How can a small helical protein grip a surface where oily side chains lie among charged ones? It must cover the first kind without stranding the second away from water. The target here is the MgtE magnesium transporter intracellular domain-containing protein from Candidatus Woesebacteria. Structures and outcomes alike are a computer's estimates, and nothing has been measured.

Target: MSKLFYDHLITLDNLEREISKITETPEEKEEIWQIIDEMVHHRVLGCILDRLPKEHHHQFLSLFYECPYDEKILQFIEELVEDDIEDLIKKETKVFSQEILQEIFRKG

Starting binder, 64 residues: MSERERDERLRRRGEEFLRENPGVNPEFFRRELDSVLLLAEVSGVDVGEEAFERFLRLYRRLLQ

Backbone model:
């Protein structure tokens, strides 16, 4: 069951593959993914809120908290944001994936 | 207490965290902190020290 309205815009398959190479147990992998999932959530919502006019922030959050998987949330955002928000979300999560891999695999 | 005063306290705690954890990339951490603070401001949720400390603890575990 879909959890969030933006899930179809992001892919973390490459990140998951790389993380699996360095984790020894399913418990370690799950712990890492919980943290990553929280960070992705922060980055996507932050990306939206940075571009959505402040007078609409309350309505966006109300829609999101009432039904977080609703396709109408993206429609609402796209009507109010001049930028291509779907493209921005895709780019932001791609950048995030590259940055987190760089941090996790940093040996010095 | 204003949002500015709360944000300053949390950012100061974040800088303390960076000093305590020299292996953490400061630019990467600060971008995450910016996102957390923005969400708290817009949500109207008061980010308490307890919740912020949980975030810092999870963040450190990710980078160990």

Each candidate alters the incumbent, the best design so far. Residues belong to the binder unless assigned to the target.

## Candidate 1

The starting binder has no reliable placement, so its contacts are unknown. Do N25F in a loop and F28A, E32Y and S43T in helix 2 damage the interface?

Prediction: Yes, binding likely suffers. This candidate also lacks a settled position, leaving no contacts to explain the decline.

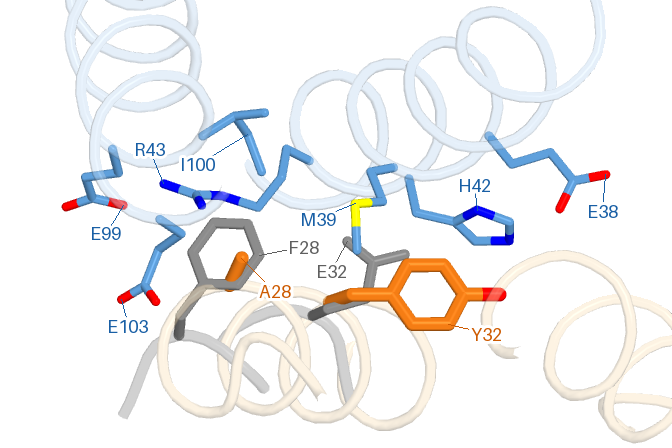
F28A and E32Y with target M39, R43 and E99 (old side chains gray, new ones orange, target residues blue). These views use one predicted model apiece and draw its polar contacts as dashes; only those that persist from model to model count as bonds in the text.

## Candidate 2

R61, in helix 3, has no established partner. How would R61W change engagement with the target?

Prediction: It should strengthen engagement greatly. W61 lies against target I19, I22, T23 and I32 and hydrogen-bonds to target E28. Tryptophan probably suits this spot because its broad ring covers oily residues while its NH satisfies a neighboring acid. This candidate becomes the incumbent.

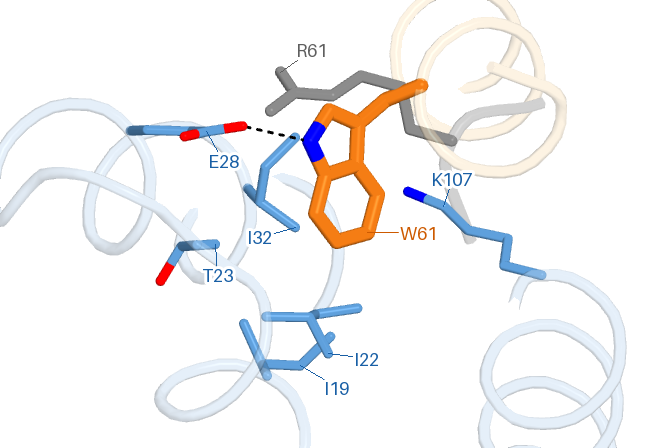
R61W, with the two designs overlaid, and target I19, I22, T23, E28 and I32.

## Candidate 3

F28 rests on target F96, E99 and I100, its backbone hydrogen-bonded to target R43. L58, in helix 3, meets target I36 and M39. Is the F28L, L58N variant a weaker or stronger partner?

Prediction: Much weaker, it appears, with no dependable docking. Polar asparagine plausibly suits the oily patch poorly, though the lost ring may also matter.

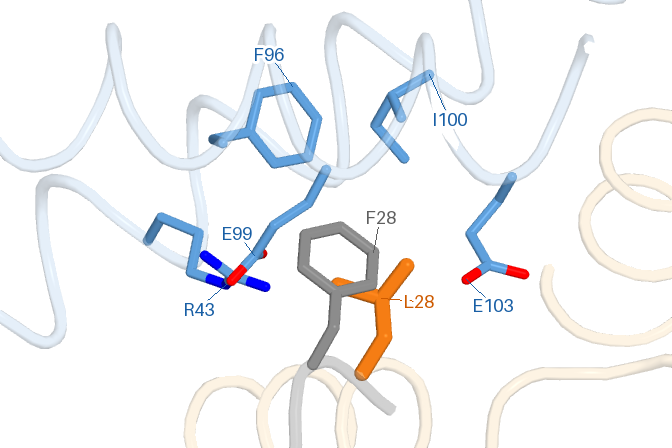
F28L with target R43, F96, E99 and I100.

## Candidate 4

E32 touches target M39 and forms a salt bridge with target R43, while L58 covers target I36 and M39. With E32R and L58D, does the binder become less sticky?

Prediction: Yes, likely far less sticky, and its placement becomes uncertain. Arginine would face a like charge and aspartate an oily surface, so either could be responsible.

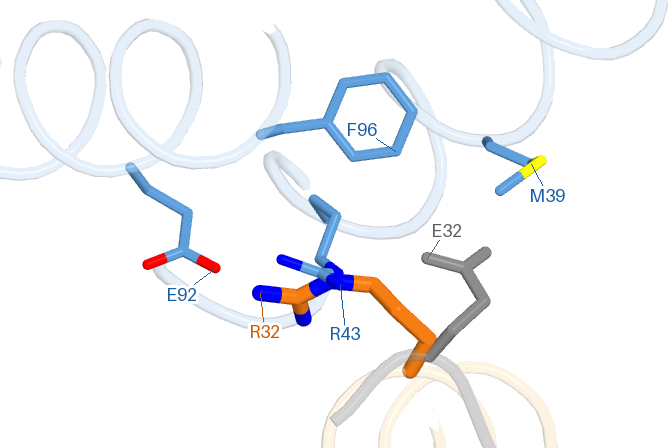
E32R, overlaid on the earlier pose, with target M39 and R43.

## Candidate 5

E32 pairs with target R43, L39 in helix 2 touches target H42, L58 meets target I36 and M39, and L62 in helix 3 rests on target E103. Do E32D, L39D, L58I and L62F damage the interface?

Prediction: Yes, binding likely suffers badly. No clear arrangement emerges. Three leucine contacts are altered and an acid shortened together, so the cause cannot be singled out.

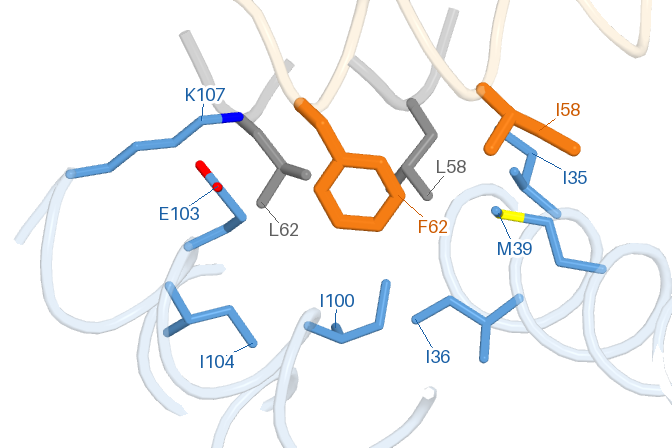
L62F and L58I with target I36, M39, E103 and I104.

## Candidate 6

F28 covers target F96 and I100. In helix 3, R54 and R57 flank target I35 and pair with target E38 and E31 respectively, while L63 has no lasting contact. How would F28K, R54Q, R57Y and L63V change engagement?

Prediction: They should weaken it sharply. The model cannot place this candidate reliably, perhaps because two salt bridges are removed while a charge replaces an oily ring.

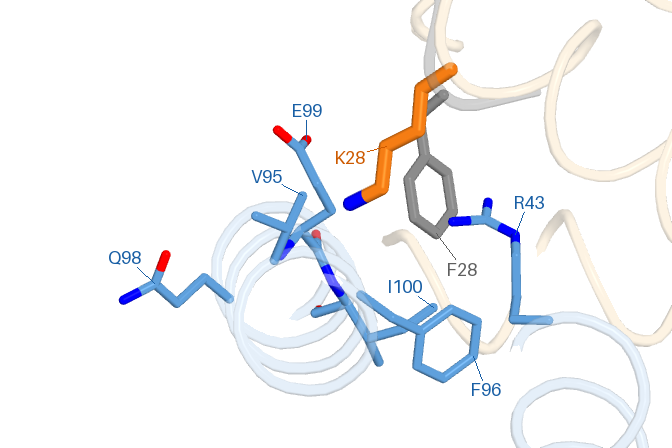
F28K, overlaid on the earlier pose, with target R43, F96 and I100.

## Candidate 7

Loop residue N25 hydrogen-bonds to target E99. Is the N25S variant a weaker or stronger partner?

Prediction: Much weaker, it appears. S25 only grazes target E103, and the bond from F28's backbone to target R43 disappears. Serine may be too short to reach target E99, a link that seems to steady this incumbent.

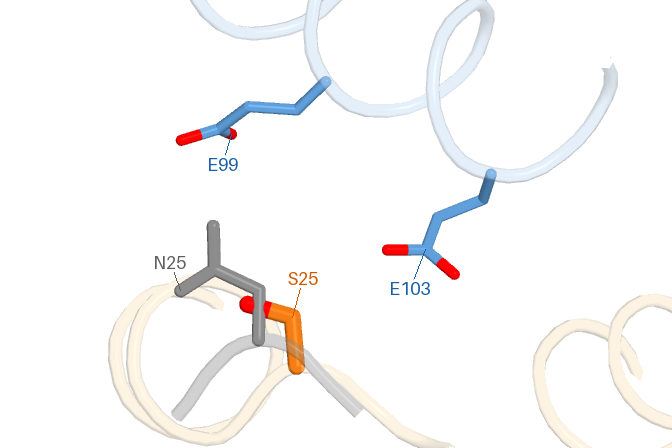
N25S with target E99 and E103.

## Candidate 8

L62 lies on target E103, and L63 has no regular partner. With L62Y and L63Y, does the binder become less sticky?

Prediction: Yes, likely far less sticky, with no trustworthy fit. Two bulky rings may crowd the end of helix 3, but no contacts are available to confirm this.

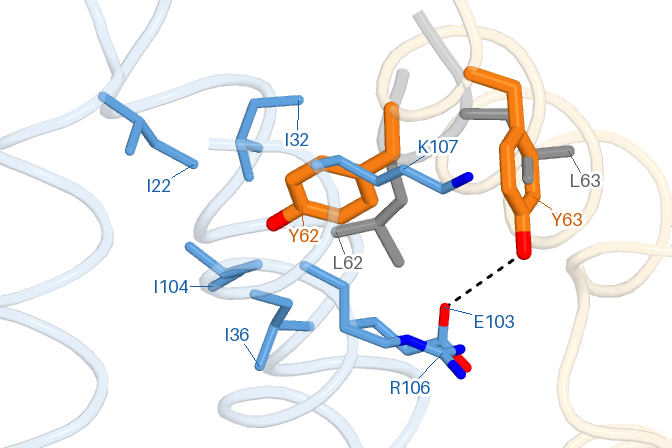
L62Y and L63Y with target E103, I104 and K107.

## Candidate 9

E32 pairs with target R43, V36 in helix 2 makes no consistent contact, L58 meets target I36 and M39, and terminal Q64 brushes target K107. Do E32Q, V36I, L58F and Q64R damage the interface?

Prediction: No, they likely benefit binding. Q32 hydrogen-bonds to target R43 and the backbone of target M39, while the binder's I36 skims target H42. F58 extends the old packing to target I100, and R64 forms a salt bridge with target E28. Elsewhere, N25's backbone bonds to target E103, and F28's backbone releases target R43.

Fuller oily coverage and new polar links plausibly share the credit. All four changes enter the incumbent.

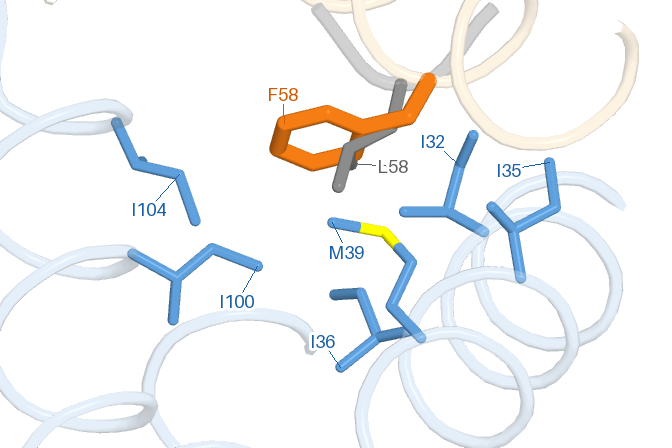
L58F with target I36, M39 and I100.

## Candidate 10

D7, in helix 1, has no persistent target contact. F28 now touches target M39, F96, E99, I100 and E103. How would D7R and F28I change engagement?

Prediction: They should strengthen it. R7 likewise finds no partner, and I28 sits against target E99, Q102 and E103. F58 gains target I32, while L38 leaves target D50 and F55 loosens from target M39.

The smaller side chain may let the helices resettle, or the added positive charge may suit this acidic target. The contacts do not decide the matter. Both changes are carried forward.

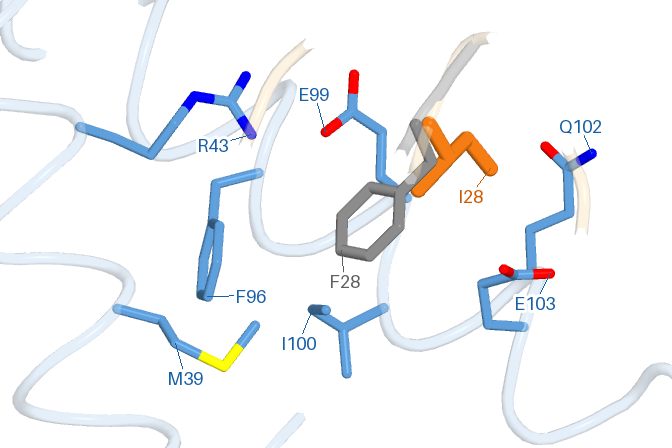
F28I with target F96, E99, Q102 and E103.

## Candidate 11

R31, in helix 2, pairs with target E99 but lies near the like charge of target R43. F58 covers target I32, I36, M39 and I100. Is the R31E, F58M variant a weaker or stronger partner?

Prediction: Much weaker, it appears. E31 touches target R43 but approaches acidic target E92. M58 reaches only target I35 and M39, and Y59 and L62 lose their hold on target E103. Flexible methionine probably fills the patch less well than a ring, though the charge reversal could contribute.

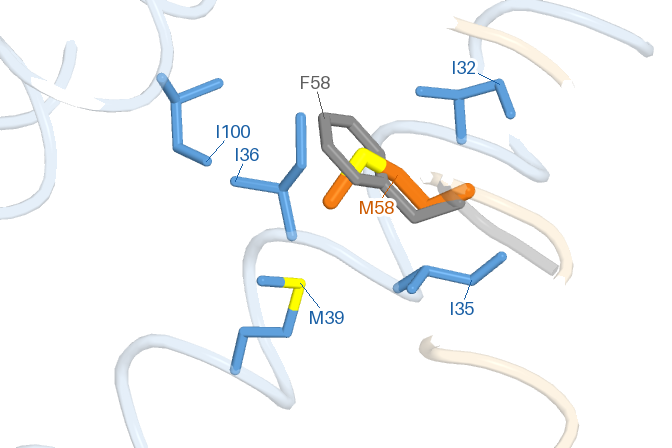
F58M with target I32, I35, I36, M39 and I100.

## Candidate 12

R31 pairs with target E99. Y59, in helix 3, hydrogen-bonds to target E103, and L62 touches target E103 and I104. R64 binds target E28 and the backbone of target I22. With R31L, Y59L, L62K and R64H, does the binder become less sticky?

Prediction: Yes, likely far less sticky. It has no convincing placement, possibly because several polar links vanish as lysine arrives beside an oily residue.

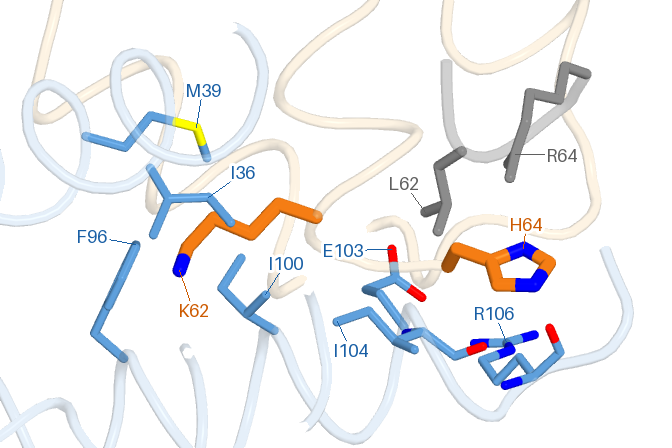
L62K and R64H, overlaid on the earlier pose, with target E103 and I104.

## Candidate 13

I28 lies along target E99, Q102 and E103, R31 pairs with target E99, F55 in helix 3 grazes target M39, and W61 covers target I22, T23, E28 and I32. Do I28W, R31H, F55H and W61G damage the interface?

Prediction: Yes, binding likely suffers severely, and docking becomes unreliable. W61G is the natural suspect, since glycine removes the ring and tends to destabilize helices, but it is not tested alone.

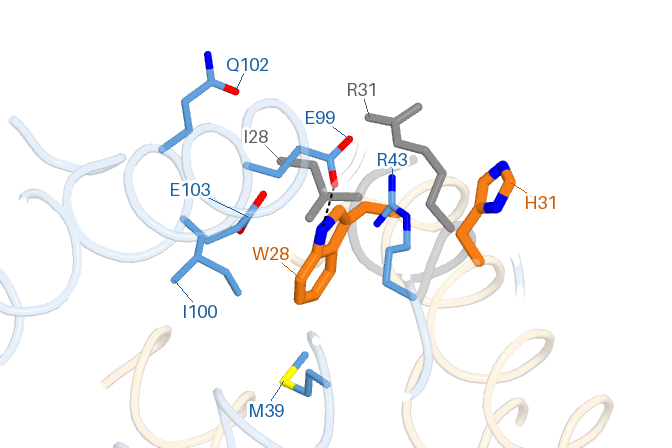
I28W and R31H with target R43, E99, Q102 and E103.

## Candidate 14

R31, Y59 and R64 hold target E99, E103 and E28 respectively, and F58 covers the patch around target I36. How would R31A, F58T, Y59Q and R64Q change engagement?

Prediction: They should weaken it greatly. No stable placement is found. Losing two salt bridges and two aromatic rings presumably leaves too little grip.

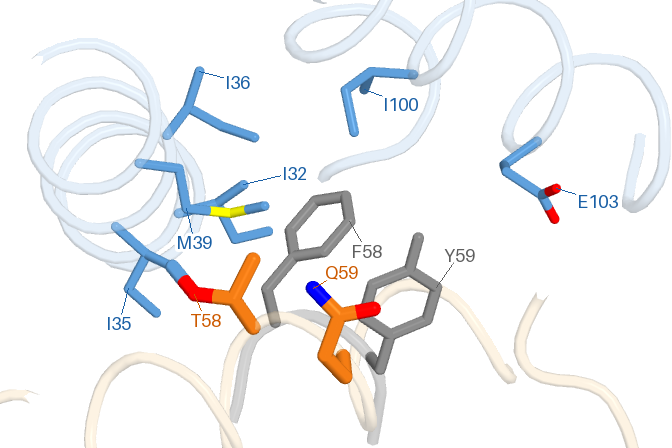
F58T and Y59Q with target I36, M39, I100 and E103.

## Candidate 15

Q32 hydrogen-bonds to target R43 and the backbone of target M39, a residue F55 only brushes. Is the Q32D, F55Y variant a weaker or stronger partner?

Prediction: Weaker, it appears. D32 forms a salt bridge with target R43 but loses both packing and the backbone bond. Y55 meets target E38 and M39 and hydrogen-bonds to target H42, while S35 leaves target R43 and R54 leaves target I35. These gains may not repay the loss of glutamine's reach and hydrogen-bond donor, although tyrosine could also be at fault.

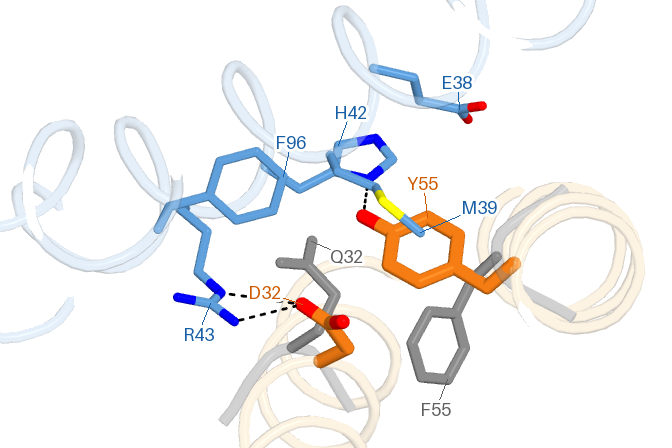
Q32D and F55Y with target E38, M39, H42 and R43.

## Candidate 16

L39 touches target H42, R54 and R64 pair with target E38 and E28 respectively, and F58 sits among oily residues. With L39P, R54Y, F58R and R64P, does the binder become less sticky?

Prediction: Yes, likely far less sticky, with no well-defined fit. Proline may kink helix 2, arginine at 58 would bring charge into the oily patch, and both salt bridges are forfeited.

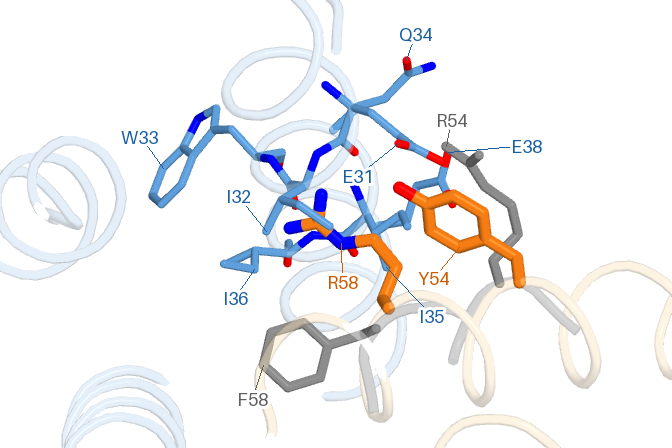
F58R and R54Y, overlaid on the earlier pose, with target I32, I35, I36 and E38.

## Candidate 17

N25 now bonds through its backbone to target E103, and R31 sits between target E99 and R43. Do N25F and R31E damage the interface?

Prediction: No, binding likely holds about level, and the incumbent stays. F25 keeps the backbone bond and leans on target Q102, E103 and R106. E31 pairs with target R43 but faces target E99, seemingly exchanging one attraction and repulsion for another. This makes F58M the likelier problem in candidate 11, though N25F could be masking a cost here.

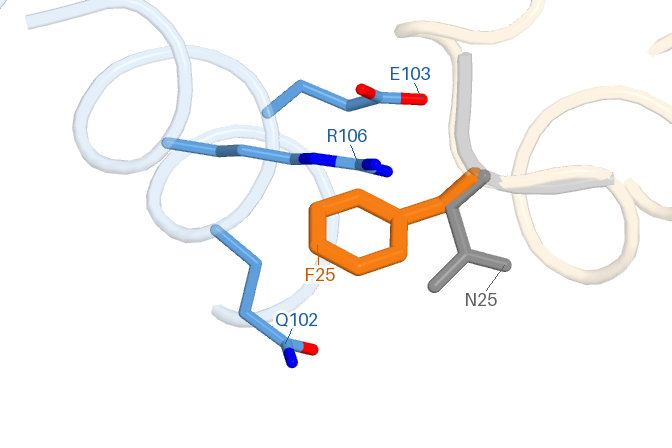
N25F with target Q102, E103 and R106.

## What the predictions favor

The best design is candidate 10, predicted to bind far better than the start and in a well-defined position. It carries D7R, F28I, E32Q, V36I, L58F, R61W and Q64R.

Final binder: MSERERRERLRRRGEEFLRENPGVNPEIFRRQLDSILLLAEVSGVDVGEEAFERFLRFYRWLLR

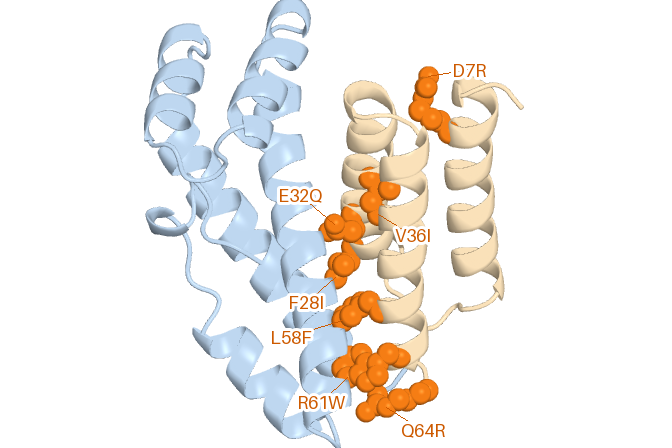
The whole final complex, with the target pale blue, the binder pale orange and side chains that differ from the start as orange spheres.

The predictions favor two aromatic anchors in helix 3: tryptophan at 61 against target I22 and I32, and phenylalanine at 58 over target I32, I36, M39 and I100. Only the tryptophan's benefit is shown in isolation. Around them, arginines at 54, 57 and 64 meet target E38, E31 and E28, while Y59 and L62 hold target E103.

Helix 2 supplies a compact oily residue at 28, a glutamine at 32 bridging target M39 and R43, and nonpolar L38, L39 and V42 along target H42, G46, L49 and L61. Position 31 seems to accept either charge, at least with F25 present. Position 25 depends on context, with serine costly when the asparagine side chain holds target E99.

The predictions discourage polar or charged residues at 58, removing the ring at 61, acids as short as aspartate at 32, and stripping several salt bridges together, though these warnings all come from candidates with multiple changes.